The target is an ArsR family transcriptional regulator, or possibly one domain of it, and the binder is an antibody Fv. All structures, and every gain, loss or neutral effect described here, are computed rather than measured.

Target sequence: MESDRTLSALGNDYNPDILRAADEPHSAQEFSEMLDIPIATCYRRIEELTSAGLLELHDRVLSDEHRRTNVYRREVDEILIRFDGQECNIQITERPEVKNKLDDVWRQIARD

Starting design: VH: EVQLQQSGTVLARPGASVKMSCEASGYNLYSHKVHWVKQRPGQGLEWIGAIFAKVRHISYIQKFKGKAKLTAVTSTTSVYMELSSLTNEDSAVYYCTLSGSSFVMAYWGQGTLVTVSA VL: EIVLTQSPVTLSVTPGDSVSLSCRASRDVDGRVHWFQQTSHESPRLLIKYASERESGIPSRFSGSGSGTDFTLSINSVETEDFGMYFCQQNNAPPRTFGGGTKLEIK

The site is largely acidic. It comprises a helical surface including A21, Q29, E30, E33, M34 and L35, the loop from D36 to P38, and a stretch from D64 to R67. Binder residues carry the prefix H: (heavy) or L: (light) and are numbered sequentially along each chain; target residues have no prefix.

In the starting design, H:K33 and L:R96 form salt bridges with E33, while H:K33, H:H57 and H:S59 converge on D36. H:F52, H:V55 and H:F103 lie against the helices. Each mutant is built on, and compared with, the best design so far, called the reference.

## H:K54N and L:R32H

The predicted effect of H:K54N with L:R32H on binding is a large reduction. Originally, H:K54 forms a salt bridge with E24 and L:R32 grazes Q29; the mutant cannot be placed reliably. Losing positive charge against an acidic surface may be responsible, but the two changes cannot be separated.

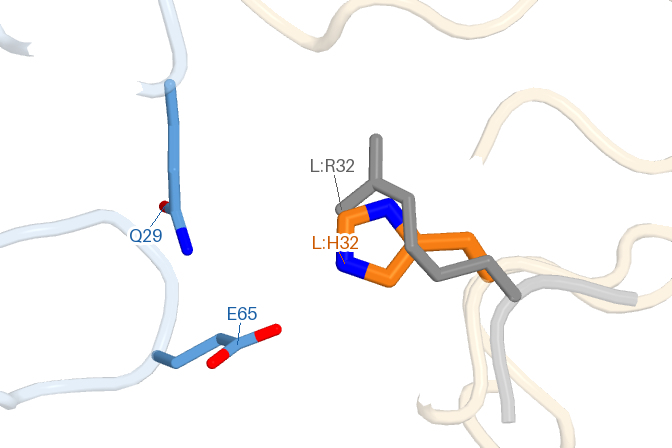
L:R32H near Q29 and E65, with the old side chain gray, the new one orange and target residues blue. Only one of the repeated predictions is pictured each time, with dashes for its possible hydrogen bonds; some don't hold up in repeat predictions, and the text doesn't count them.

## L:A93N

Under L:A93N, predicted affinity goes up. The alanine in CDR-L3 makes no lasting contact, whereas asparagine hydrogen-bonds to the backbone of I39, plausibly anchoring this edge of the site. H:V55 gains contact with L35 and H:F103 with M34, although H:S101 loses its bond to D64 and H:F103 leaves Q29. This mutant becomes the reference.

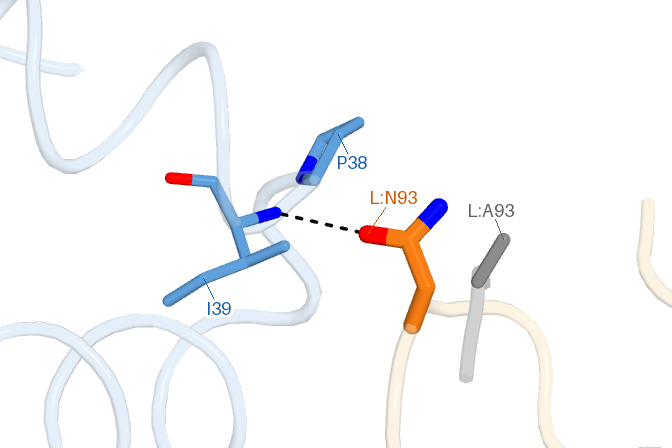
L:A93N beside P38 and I39.

## H:F103N and L:R32S

The mutant carrying H:F103N and L:R32S is predicted to bind far less tightly, and has no dependable pose. In the reference, H:F103 of CDR-H3 covers E30, E33 and M34, while L:R32 rests on Q29 and pairs with E65. Small polar replacements probably supply neither the surface nor the charge.

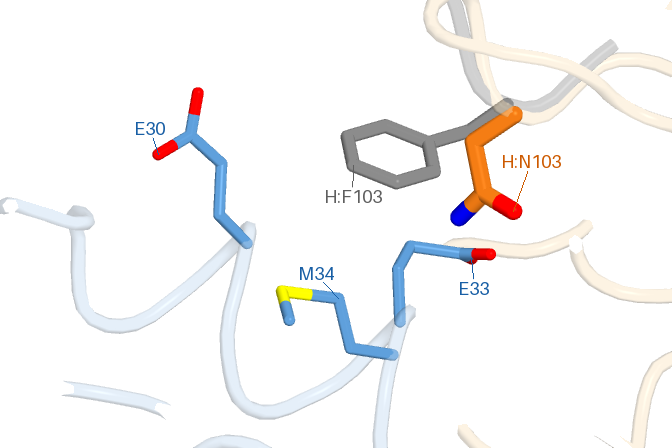
H:F103N overlaid on the reference pose, with E30, E33 and M34.

## H:S101L and L:D30S

Set against the reference, H:S101L with L:D30S gives inferior predicted binding. H:S101 only brushes D64, while L:D30 forms a salt bridge with R67 despite lying near the like-charged E65. Neither replacement holds a contact. The lost bridge may contribute, and a new contact between H:R56 and R20 does not make up the deficit.

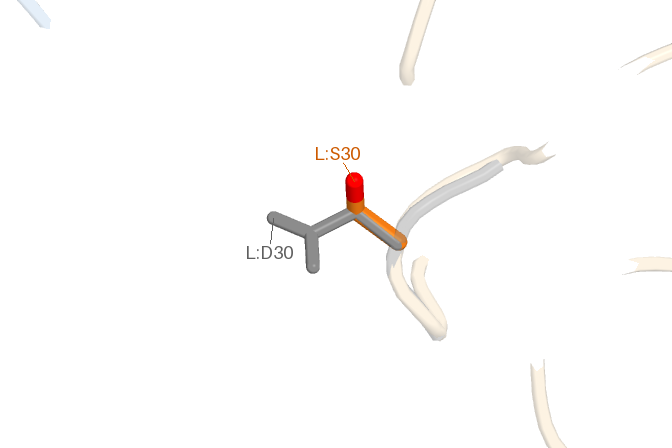
L:D30S, with the old binder overlaid on the new pose and no target residue close enough to draw.

## H:K33N and H:F52L

With H:K33N and H:F52L, computed engagement of the target falls sharply and the pose becomes uncertain. The lysine in CDR-H1 bonds to the E33 backbone and pairs with D36; the phenylalanine rests on M34. Asparagine is shorter and uncharged, and leucine lacks the ring, so either could be the cause.

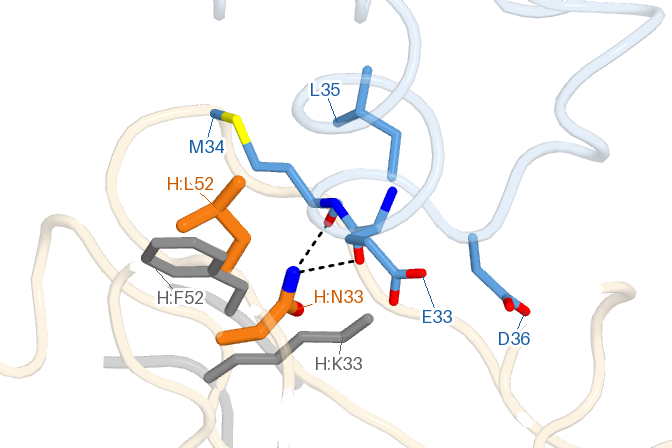
H:K33N and H:F52L beside E33, M34, L35 and D36.

## H:S59K and H:F103N

H:S59K with H:F103N yields a severely impaired binder in the prediction, with no reliable placement. The pair removes both the serine that hydrogen-bonds to D36 and the ring over E30, E33 and M34. Lysine complements D36 in charge but may be too long; its own effect is not isolated.

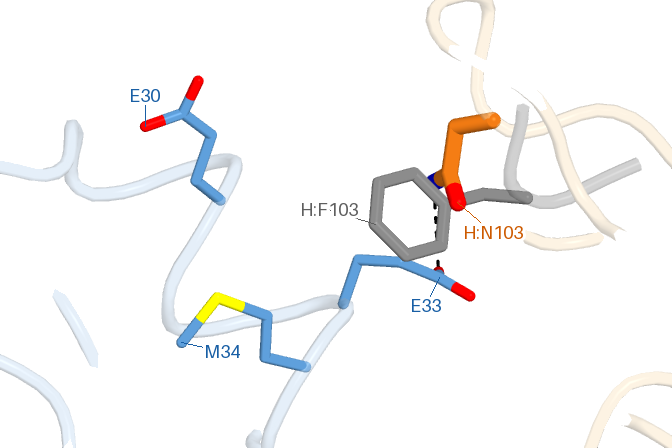
H:F103N near E30, E33 and M34.

## H:S59T

The predicted effect of H:S59T is a reduction in binding. Threonine still touches D36 but loses the hydrogen bond. The H:V55–L35, H:F103–M34 and L:N93–I39 contacts also disappear, suggesting that the added methyl group shifts the fit in this background.

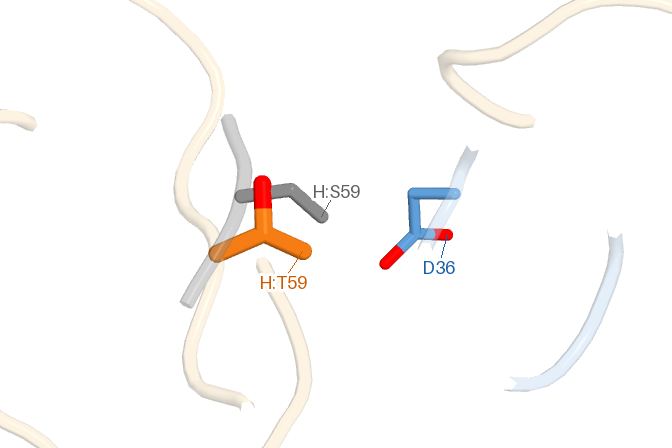
H:S59T beside D36.

## H:K33H and L:D30G

Under H:K33H and L:D30G, predicted affinity drops steeply, and no trustworthy pose emerges. The replaced residues form salt bridges with D36 and R67, respectively. Histidine, shorter and mostly neutral, is probably a poor substitute for lysine, and glycine has no side chain to offer R67.

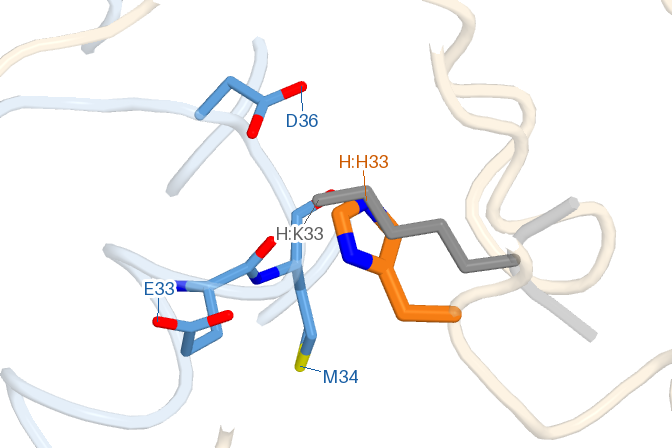
H:K33H near E33, M34 and D36.

## H:R56V and L:P94D

The mutant with H:R56V and L:P94D is expected to bind much less tightly, and its position is unresolved. Valine removes a like-charge pairing between H:R56 and R20, which should help. Aspartate, however, replaces a proline lying against D36 and I37. Repulsion from D36 is a plausible, though unproven, explanation.

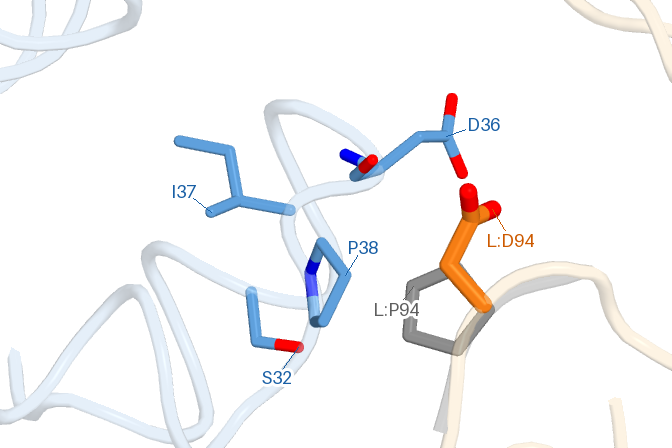
L:P94D overlaid on the reference pose, with S32, D36, I37 and P38.

## H:V55L and H:F103W

Compared with the reference, H:V55L with H:F103W shows superior predicted binding. Leucine in CDR-H2 keeps the contact with A21 and exchanges L35 for M34, while tryptophan covers E30, E33 and M34 as phenylalanine does. Larger side chains may fill the space around M34 better, though neither can be credited alone. Both enter the reference.

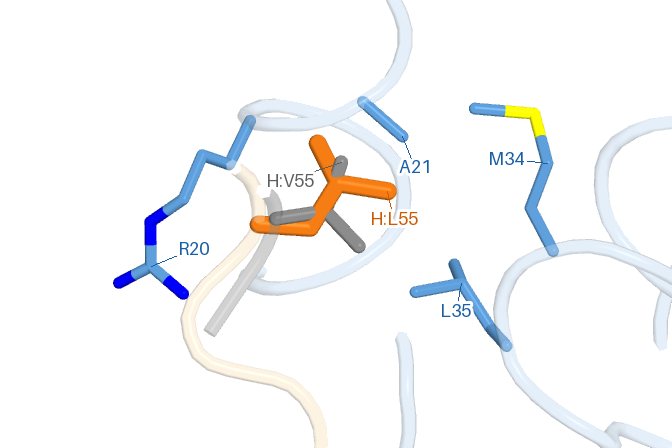
H:V55L among R20, A21, M34 and L35.

## H:G100P

With H:G100P, computed engagement is comparable to that of the reference. Neither residue holds a contact with the target, so CDR-H3 appears to tolerate the stiffer backbone. Elsewhere, H:W47 gains contact with D36 as H:H57 loses its bond to it. The change is not retained.

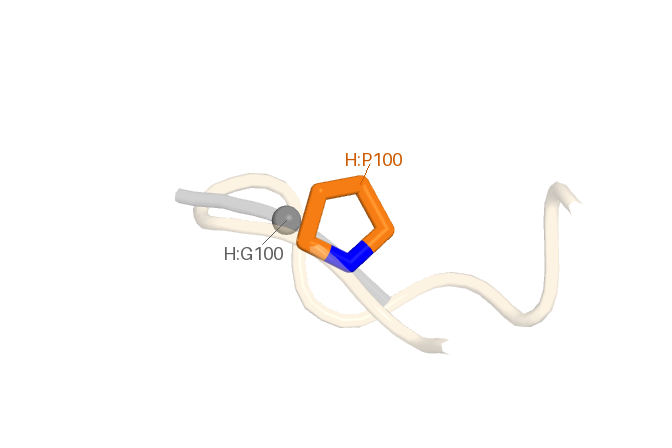
H:G100P, with no target residue close enough to draw.

## H:S99L and L:R32M

H:S99L with L:R32M produces a greatly impaired predicted binder without a settled pose. H:S99 sits at the margin of E33, where leucine may crowd the interface. Methionine preserves much of the length of L:R32, which lies against Q29, but cannot reproduce its salt bridge with E65.

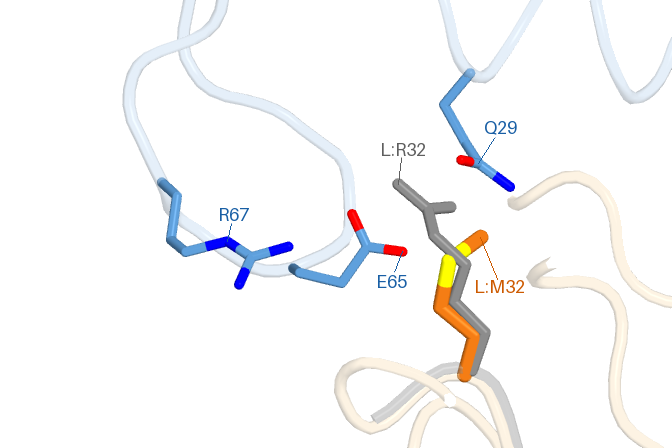
L:R32M overlaid on the reference pose, with Q29, E65 and R67.

## L:E53Q and L:N92K

The predicted effect of L:E53Q with L:N92K is an improvement. The glutamate in CDR-L2 has no stable contact, but glutamine bonds to the D64 backbone and rests on H66. L:K92 keeps the backbone hydrogen bond to Q29 and adds another through its side chain. H:W47 meets D36, while H:H57 loses its bond there. Both changes make the binder less negative, which probably suits this site, and both are carried forward.

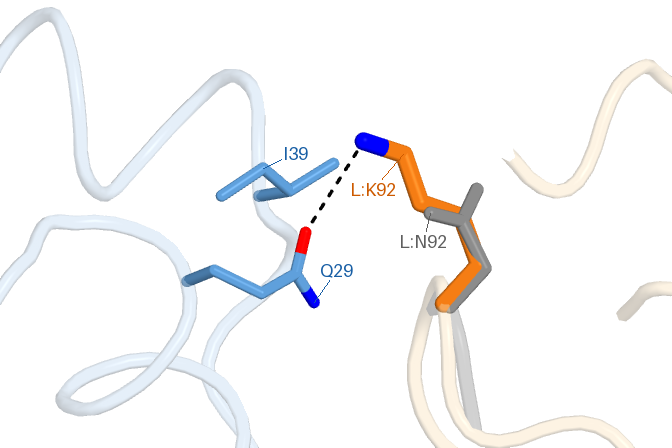
L:N92K near Q29 and I39.

## H:S31D and H:S102D

Under H:S31D and H:S102D, predicted affinity goes down and the binder adopts a different pose. H:S31 has no lasting contact, H:S102 skims D64, and neither aspartate engages the target. Repulsion from the acidic surface may drive the shift.

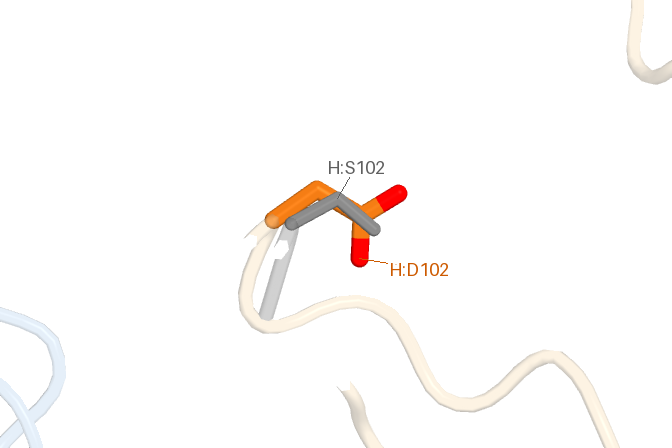
H:S102D, with the old binder overlaid on the new pose and no target residue close enough to draw.

## H:S59T in the updated reference

The H:S59T mutant is now predicted to bind about as tightly as the reference. This time threonine preserves both the packing and the hydrogen bond with D36. Its effect thus seems to depend on whether the surrounding interface lets that bond form. Serine is kept.

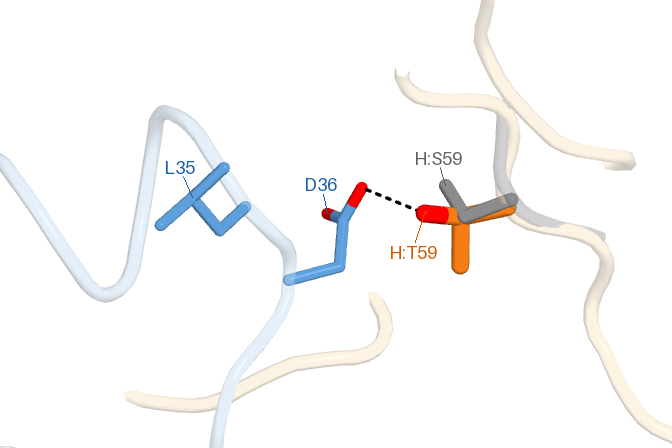
H:S59T beside L35 and D36.

## L:K92R and L:N93A

Measured against the reference only in silico, L:K92R with L:N93A has markedly inferior predicted binding. Arginine keeps both bonds to Q29, but alanine loses the bond to the I39 backbone. H:W47 also leaves D36, and new hydrogen bonds from H:H57, L:Q53 and L:N91 fail to compensate. Given the earlier gain from L:A93N, losing the asparagine is the likelier cause.

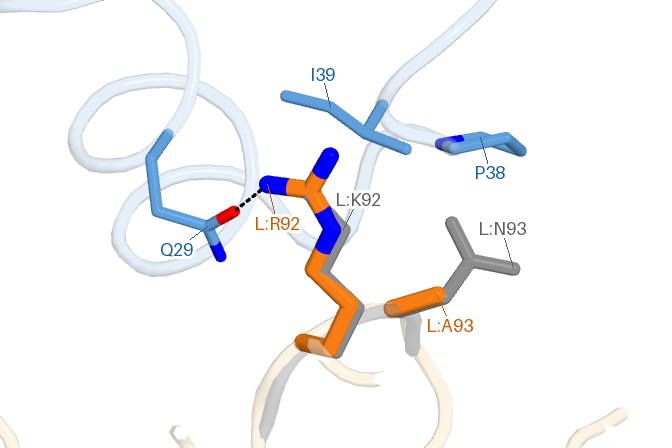
L:K92R and L:N93A near Q29, P38 and I39.

## L:N91S

With L:N91S, computed engagement is reduced. Asparagine lightly touches Q29 and E33, whereas the serine residue bonds to Q29 through its backbone. H:K33 gains contacts with M34, and H:R56 with R20, but H:K33 loses its salt bridge with E33 and H:W103 loses its packing and hydrogen bond with E30. The smaller residue may let the interface slip from these central contacts.

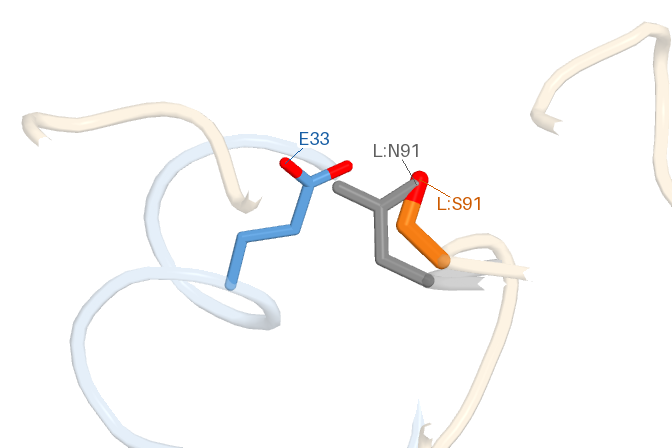
L:N91S near E33, with the old binder overlaid on the new pose.

## What the target asks of a binder

The best design carries H:V55L, H:F103W, L:E53Q, L:N92K and L:A93N. It is predicted to bind far better than the starting design, with a confidently modelled interface.

Final design: VH: EVQLQQSGTVLARPGASVKMSCEASGYNLYSHKVHWVKQRPGQGLEWIGAIFAKLRHISYIQKFKGKAKLTAVTSTTSVYMELSSLTNEDSAVYYCTLSGSSWVMAYWGQGTLVTVSA VL: EIVLTQSPVTLSVTPGDSVSLSCRASRDVDGRVHWFQQTSHESPRLLIKYASQRESGIPSRFSGSGSGTDFTLSINSVETEDFGMYFCQQNKNPPRTFGGGTKLEIK

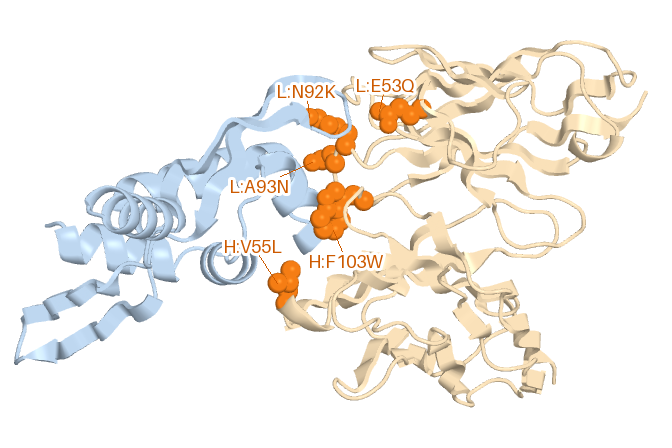
The final complex, with the target pale blue, the binder pale orange and the changed side chains as orange spheres.

The predictions favor long, positively charged side chains facing the acidic residues: H:K33 at E33 and D36, L:R96 at E33, and L:R32 at E65. They favor substantial nonpolar side chains around M34, supplied by H:F52, H:L55 and H:W103. D36 appears to suit a small hydroxyl residue at H:59 and the uncharged proline at L:94. At the edges, polar side chains reach the target's backbone, L:N93 at I39 and L:Q53 at D64, while L:K92 holds Q29 and L:D30 meets the basic R67.

The predictions disfavor removing those positive charges, shrinking the aromatic residues or L:N91, and adding acidic residues near D36 or D64. Most of this evidence comes from paired changes, so it supports the overall pattern more firmly than any single position.